# A nanobody against a tryptophan loop of a glyoxalase-family protein

A tryptophan in a loop is the landmark of this site, offering a broad indole ring beside a patch of largely hydrophobic strand residues. It belongs to our target, a glyoxalase/fosfomycin resistance/dioxygenase domain-containing protein from Pseudomonadota. The binder is a nanobody of 118 residues. All structures and outcomes here are computed, and none is measured.

Target sequence: MDQILAIRPFVPAKDFDASKRFYRALGFTLTHEDESIAILKLGSFSFILQNFYAKEFAENCMIQLLVRDVDSWWQKTKPGELVEQFSVNAPREPALQSWGMKVGFIFDPSGVLWHVAEVPF

Starting nanobody: QVQLVEYGGGSVQAGGYLRLSCVASGSISGINAYGWYRQAPGKERELVASILRSGKTVYADSVKGRFTISRDNAKNTVYLQMNSLKPEDTAVYYCAASSPHGPDPDYWGQGTQVTVSS

Computed backbone of the complex, before any changes:
Amino acid sequence: MDQILAIRPFVPAKDFDASKRFYRALGFTLTHEDESIAILKLGSFSFILQNFYAKEFAENCMIQLLVRDVDSWWQKTKPGELVEQFSVNAPREPALQSWGMKVGFIFDPSGVLWHVAEVPF
Amino acid sequence: QVQLVEYGGGSVQAGGYLRLSCVASGSISGINAYGWYRQAPGKERELVASILRSGKTVYADSVKGRFTISRDNAKNTVYLQMNSLKPEDTAVYYCAASSPHGPDPDYWGQGTQVTVSS
Repeated sequence: MDQILAIRPFVPAKDFDASKRFYRALGFTLTHEDESIAILKLGSFSFILQNFYAKEFAENCMIQLLVRDVDSWWQKTKPGELVEQFSVNAPREPALQSWGMKVGFIFDPSGVLWHVAEVPF
Repeated sequence: QVQLVEYGGGSVQAGGYLRLSCVASGSISGINAYGWYRQAPGKERELVASILRSGKTVYADSVKGRFTISRDNAKNTVYLQMNSLKPEDTAVYYCAASSPHGPDPDYWGQGTQVTVSS
């Protein structure tokens, strides 16, 4: 337990530079990069953006961002404003989902799907 | 490919009841959840109730205690028992099926009208 410092998923990028800009606009901080990867951090959480793309991987890659109040987060972040700038699929506003969570959906430039989900507490 | 067909819509007076049925056919072994959605004129489509493969059920707050979702696996049929109906329940009701956790259900029925008069 105390030997484990982090878990970092690898997330694909069709256009590596565009994806870096997208995640920075979404509020992530770029903490390390080279030609192959970038480490993107939000608070104490991070993932590895990789300069690698396969359609089946990207379009089946899903990440859950668990938040305390999804409506509040959505109003502050305004993910709909990224659509035209990054040519991403339109986000879906937070709503009750069939599995019982309230979730908003955000697509990145590579088709990676983010579930911005409200904690069930 | 999955086909969903709704039955049981109609007109009732407030306080009445209706039972909707949704018959599923095709490649249904991969379906994780069935749900009932509704859309009133000028409103967005909303989840009413869902039932997962595990048997877990989910209800919108507006229908809790009045509506019950259930399934009959032998008939590949999902039911929505709607009791204590209110004029606010007037909508087109759609059956839907989802295989992965995506932003939208993968399959939709044609819809059935439910009208509740005061």

Numbering runs sequentially along each chain, with no antibody scheme. In the starting model, the binder's Leu52 in CDR2 and His101 in CDR3 both lie against that tryptophan, target Trp99. Framework Leu47 and CDR2 Val58 meet target Leu96, while Ser50 hydrogen-bonds to the backbone of target Ser98. Further along CDR3, Pro103 rests on target Phe105, and Asp104 forms a salt bridge with target Arg92. Each round mutates the running best and is judged against it.

## Around target Ser98 and Trp99

Round 1 makes His101→Tyr, where the histidine leans on target Trp99 and forms a backbone hydrogen bond to target His115. Predicted binding is improved, and Tyr101 is carried forward. The tyrosine keeps both interactions, so the contacts alone don't explain the gain. Its phenol ring may simply fit against the indole better than the imidazole does.

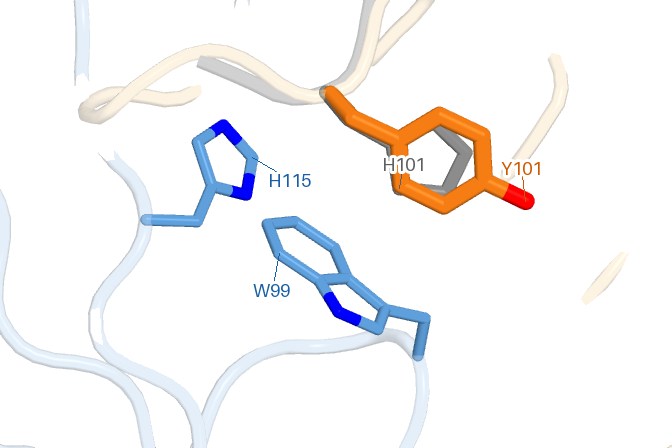
His101→Tyr beside target Trp99 and His115, with the old side chain in gray, the new one in orange and target residues in blue. Only one of the repeated predictions is pictured each time, with dashes for its possible hydrogen bonds; only those that persist from model to model count as bonds in the text.

Round 2 pairs Ser50→Ala with Tyr101→Leu. The serine touches and hydrogen-bonds to target Ser98, while the tyrosine engages target Trp99 and His115. The pair underperforms in silico and is dropped. Ala50 and Leu101 still lie against target Ser98 and Trp99 respectively, but both hydrogen bonds are gone. Either loss could be responsible.

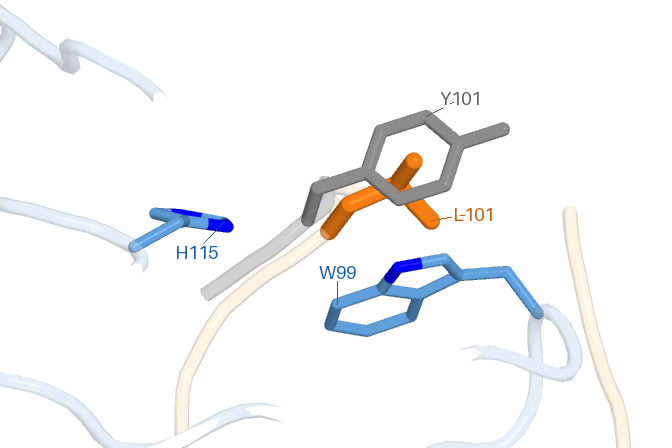
Tyr101→Leu with target Trp99 and His115.

In round 3, Ser50→Asp changes the partner of target Ser98 again, and Gly102→Arg replaces a CDR3 glycine that only grazes target Trp99 and Phe105. Predicted binding is sharply reduced. Arg102 reaches the backbone of target Glu59 and lies on Met62, but Asp50 has no lasting contact. The nanobody shifts, taking Leu47 and Val58 off target Leu96 and Leu52 off Trp99. I suspect the carboxylate, which cannot donate a hydrogen bond as serine can, though the mutations aren't separated.

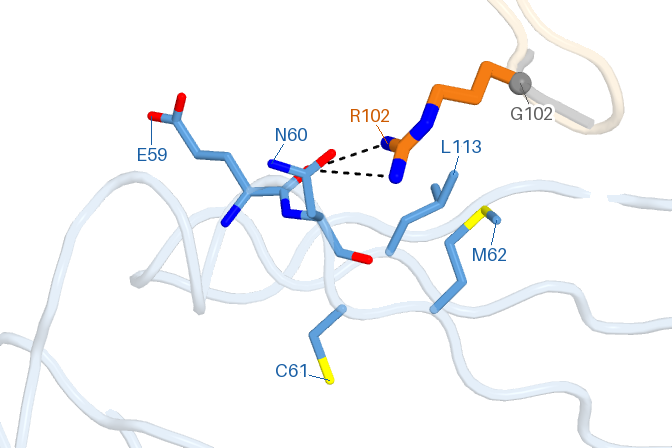
Gly102→Arg near target Glu59, Met62 and Leu113.

Round 4 tries Val58→Leu in CDR2, where the valine sits against target Leu96 and Gly100. The variant underperforms badly in silico, and the model cannot place it on the target with confidence. Since both residues are hydrophobic, shape is the likely issue: a short, β-branched side chain may fit where a longer one doesn't.

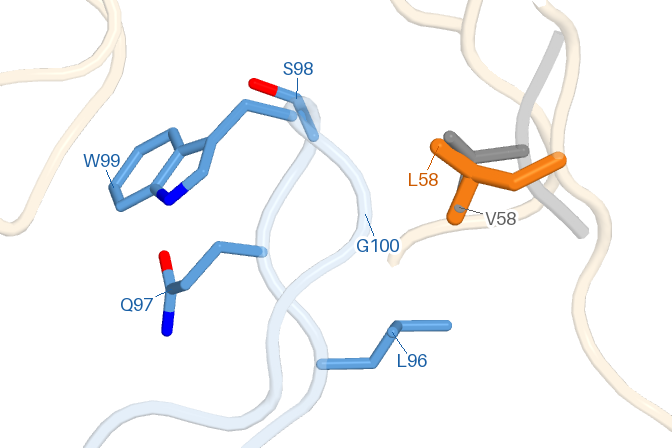
Val58→Leu beside the target stretch from Leu96 to Gly100.

Round 5 combines Ser50→His and Leu52→Ser, changing the residues that meet target Ser98 and Trp99. Predicted binding is greatly reduced, and no reliable binding mode emerges. Histidine may crowd the loop, or serine may leave the indole poorly covered, or both.

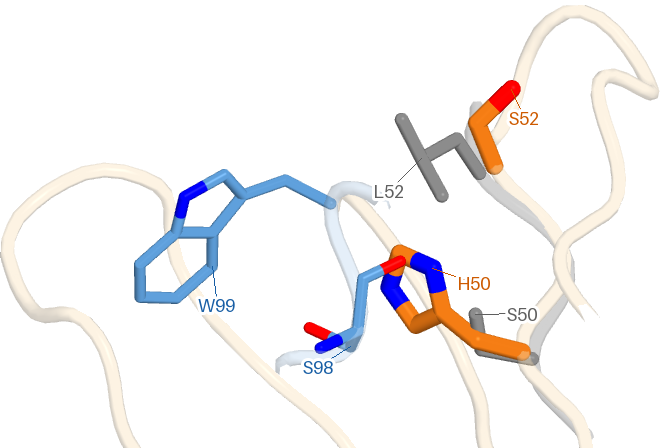
Ser50→His and Leu52→Ser, laid onto the earlier design's pose, with target Ser98 and Trp99.

Round 6 brings Ser50→Arg, opposite target Ser98, together with Asp104→Thr, at the salt bridge to target Arg92. Again predicted binding is much reduced and the placement is uncertain. Threonine lacks the charge for that bridge, and arginine is probably too large for the serine's space, but we can't divide the blame. The running best still carries only Tyr101.

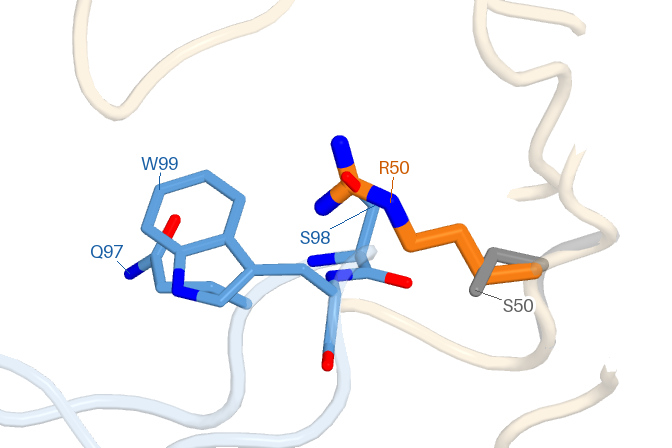
Ser50→Arg, superimposed on the earlier design's pose, with target Gln97, Ser98 and Trp99.

Round 7 makes Leu52→Gln alone, at the CDR2 contact with target Trp99. It underperforms in silico and is set aside. The glutamine merely brushes target Ser98 and Trp99, which suggests that a polar amide covers the indole less well than leucine's hydrocarbon.

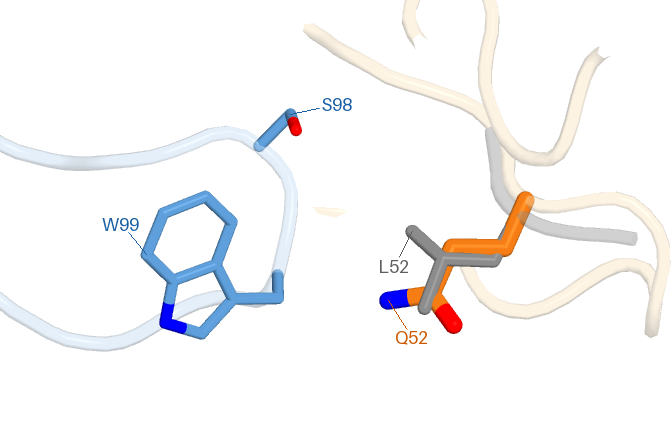
Leu52→Gln next to target Ser98 and Trp99.

## CDR3 over the strands, and the flank of CDR2

Round 8 introduces Asn32→Phe in CDR1, where the asparagine has no consistent partner, and Gly102→Leu, where the glycine skims target Trp99 and Phe105. This design outperforms the running best in silico, and both mutations stay. Leu102 lightly touches target Met62, Gln97, Trp99, Phe105 and Leu113, and the binder's Pro103 now also rests on Leu113. Phe32 finds no stable contact. Better filling of the hydrophobic patch is a plausible reason, but neither mutation is tested alone.

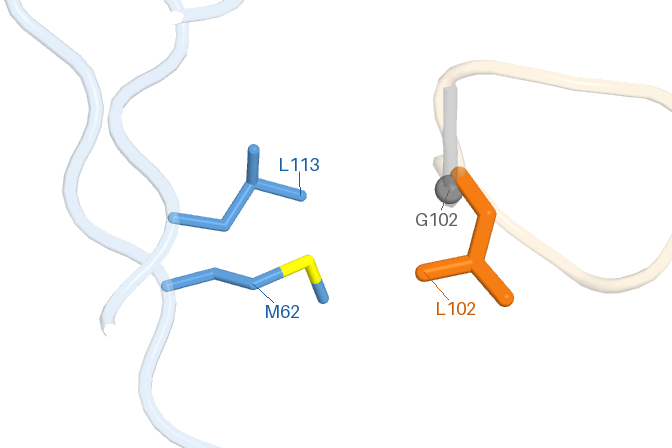
Gly102→Leu with target Met62 and Leu113.

Round 9 follows with Leu102→Gln, amid those light contacts. Predicted binding is essentially unchanged, so leucine stays. Glutamine grazes the same target residues except Leu113, suggesting that this position has room and doesn't require a purely hydrophobic side chain.

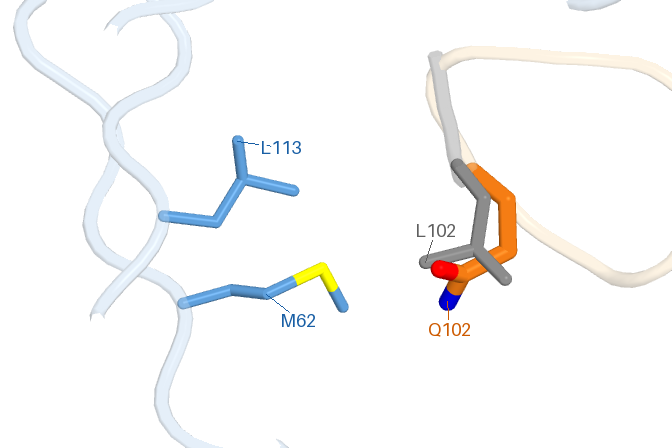
Leu102→Gln with target Met62 and Leu113.

Round 10 makes Tyr59→Glu in the binder's CDR2, where the tyrosine just reaches target Leu96. The variant performs about the same in silico and isn't kept. The glutamate is equally peripheral, and a hydrogen bond from binder Lys56 to the backbone of target Trp99 disappears. That bond apparently contributes little.

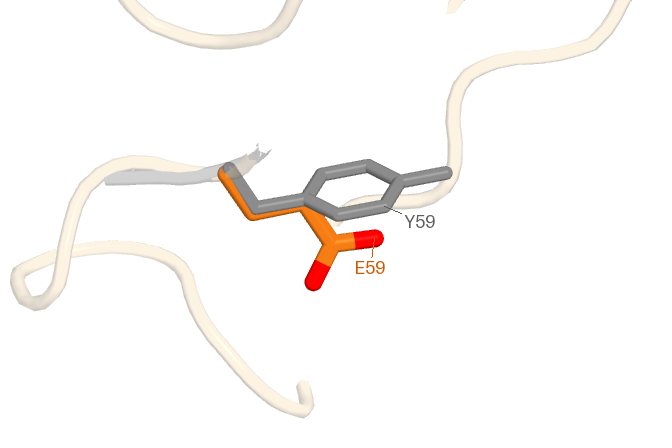
The binder's Tyr59→Glu, with no target residue close enough to draw.

Round 11 tests Tyr101→Asp, replacing the residue that meets target Trp99 and His115. Predicted binding is severely reduced, and the model settles on no trustworthy complex. A short, charged side chain probably cannot replace a ring against the indole, and it would be costly to bury there.

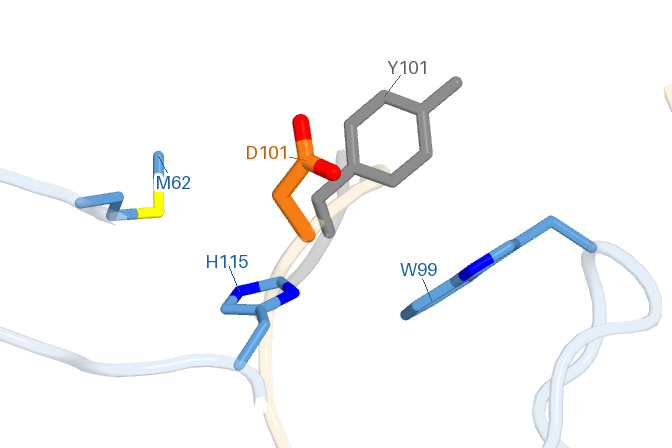
Tyr101→Asp with target Met62, Trp99 and His115.

In round 12, Pro103→Asp changes the CDR3 residue lying on target Phe105 and Leu113. It underperforms by a wide margin in silico. The aspartate gains a salt bridge to target Arg92 and still meets Phe105, but loses Leu113. Proline's nonpolar ring and its restraint on the backbone are likely worth more than an additional charge pair.

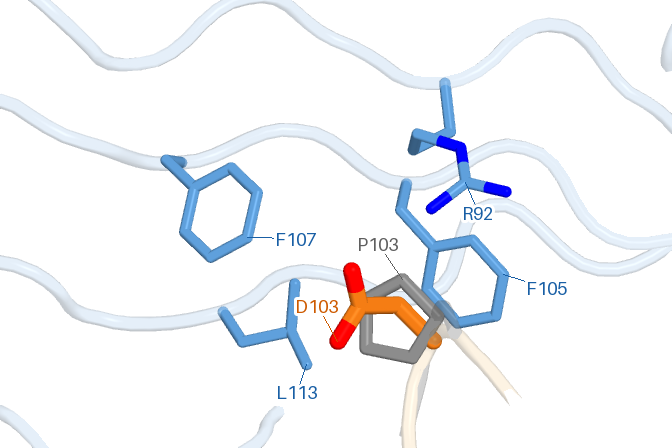
Pro103→Asp among target Arg92, Phe105, Phe107 and Leu113.

Round 13 couples Pro100→Thr, at a CDR3 position with no persistent contact, with Leu102→Arg, where the leucine loosely meets the patch around target Met62 and Leu113. Predicted binding is improved, and both mutations join the running best. Arg102 hydrogen-bonds to the backbone of Glu59, in a target helix, and lies along target Leu113, which Pro103 gives up. Thr100 remains without a steady partner.

Arginine seems suited to this spot, with an aliphatic stem for the hydrophobic surface and a polar tip for the backbone beyond. Still, removing Pro100 could also help by changing the loop's shape. The same hydrogen bond appears in round 3, so it cannot by itself ensure a gain.

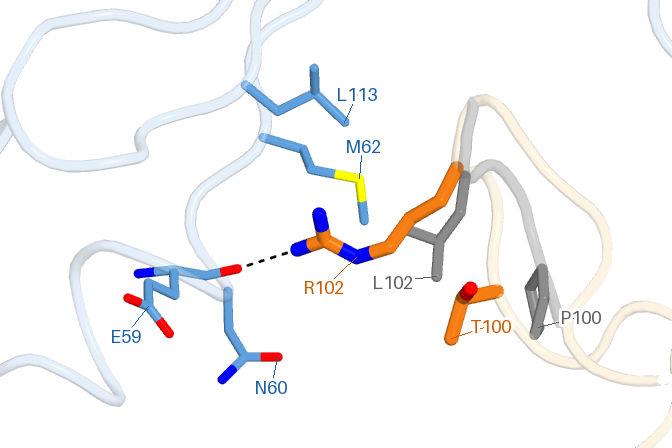
Leu102→Arg and Pro100→Thr with target Glu59, Asn60, Met62 and Leu113.

Round 14 enlarges two rings through Tyr101→Trp and Pro103→Phe. The tyrosine contacts target Trp99 and His115, and the proline now sits on target Arg92 and Phe105. Predicted binding is strongly reduced. All those contacts survive, and Phe103 even adds target Phe107, so they don't explain the result. Losing proline's rigidity would fit with round 12, although the bulkier Trp101 may also matter.

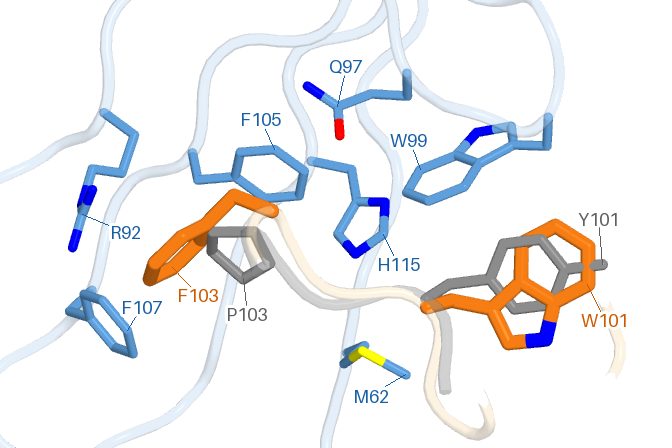
Pro103→Phe and Tyr101→Trp with target residues including Arg92, Trp99, Phe105, Phe107 and His115.

Round 15 makes Lys56→Arg in CDR2, where the lysine now only skims target Trp99. Predicted binding is effectively unchanged, and lysine is retained. The arginine hydrogen-bonds to the backbone of Trp99, but as in round 10, a bond here seems to count for little, perhaps because water serves as well.

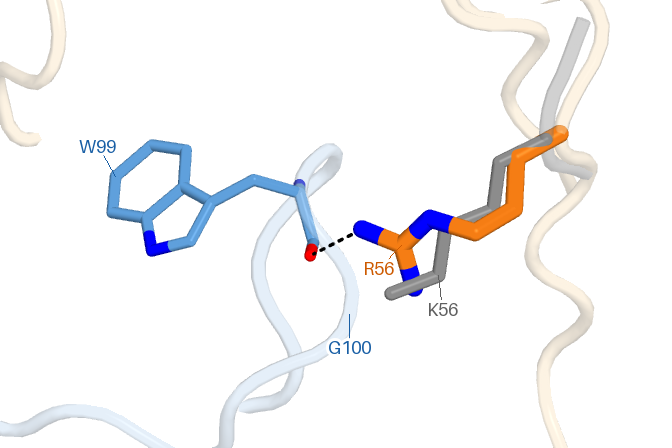
Lys56→Arg beside target Trp99 and Gly100.

## CDR1 and neighbouring CDR3

Round 16 combines Phe32→Ile and Arg102→Gln. In the running best, Phe32 has come to rest on target Trp99, while Arg102 engages target Glu59 and Leu113. The variant underperforms in silico and is discarded. Ile32 has no stable contact, and Gln102 only brushes target Glu59, Met62, Trp99 and Leu113, without the hydrogen bond. Both replacements may be too short, and either could account for the decline.

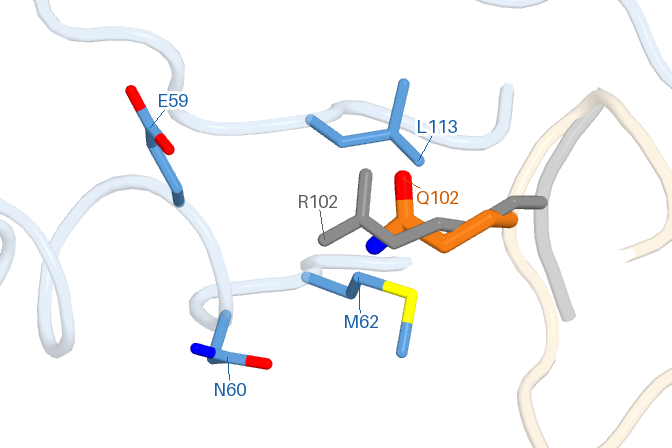
Arg102→Gln with target Glu59, Asn60, Met62 and Leu113.

Round 17 places Gly30→Arg and Tyr34→Arg in CDR1, where neither original residue consistently touches the target. The design is about level in silico and isn't adopted. Neither arginine finds a lasting partner, which probably explains the indifference, although binder Leu47 gains a contact with target Ser98.

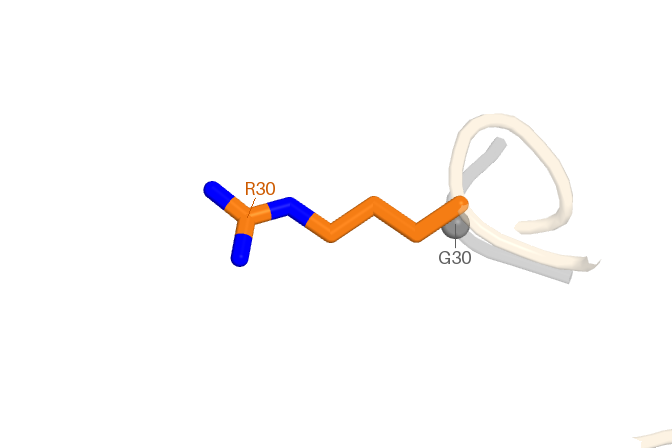
Gly30→Arg, with no target residue near enough to show.

Round 18 takes Tyr34→Arg on its own, again replacing a residue without a steady target contact. Predicted binding is about unchanged, so tyrosine stays. Arg34 remains unengaged, and the contact between Leu47 and target Ser98 recurs without evident benefit.

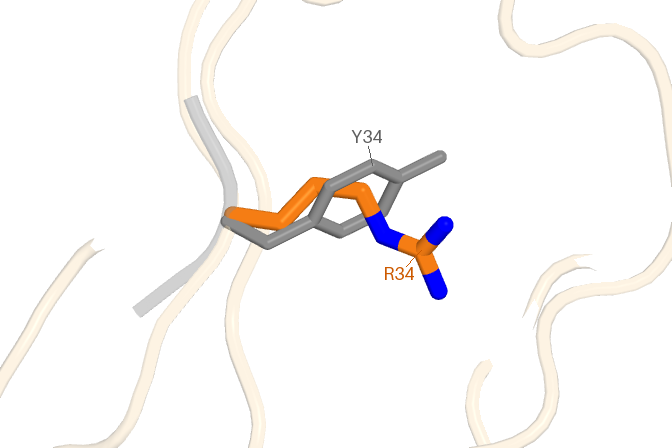
Tyr34→Arg, with no target residue within drawing range.

## The whole interface

The best design overall comes from round 13 and carries Asn32→Phe, Pro100→Thr, His101→Tyr and Gly102→Arg relative to the start. It far outperforms the starting nanobody in silico, and its interface is modelled with confidence.

Final sequence: QVQLVEYGGGSVQAGGYLRLSCVASGSISGIFAYGWYRQAPGKERELVASILRSGKTVYADSVKGRFTISRDNAKNTVYLQMNSLKPEDTAVYYCAASSTYRPDPDYWGQGTQVTVSS

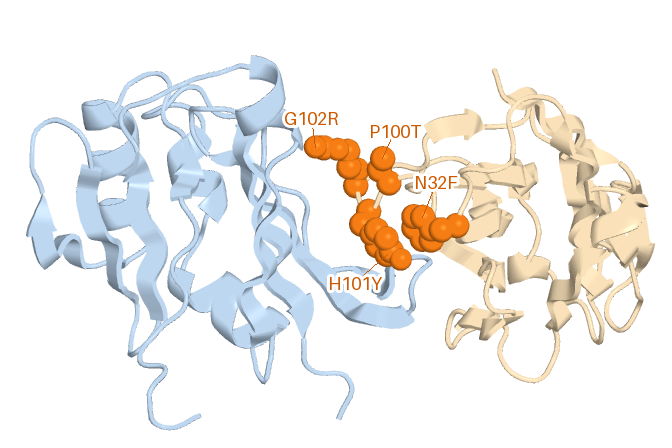
The final complex, with the target in pale blue, the binder in pale orange and the side chains that differ from the start as orange spheres.

The predictions favor surrounding target Trp99 with aromatic and aliphatic side chains, here the binder's Tyr101, Leu52 and Phe32. Single mutations support the tyrosine and leucine, whereas Phe32 only ever changes in company. Nearby, the favored design keeps compact Val58 against target Leu96 and Gly100, and a small hydrogen-bonding Ser50 against target Ser98. Every variant lacking that serine fares worse, though each carries a second mutation. Leu47 covers target Leu96 and Gln97 but is never varied.

Over the strands, the predictions favor a long side chain with a hydrogen-bonding tip at binder position 102, seen as arginine alongside Thr100, reaching across target Leu113 to the Glu59 backbone. They also favor rigid Pro103 on target Phe105 and Arg92, with acidic Asp104 paired to that arginine, although the aspartate's contribution is not isolated.

They argue against aspartate at binder positions 101 and 103, polar replacements for Leu52, extra length at 58, and probably bulk or charge at 50. The changes tried at 30, 34, 56 and 59 make little difference. An added salt bridge or aromatic contact is no assurance of better predicted binding, particularly when it comes at the cost of Pro103.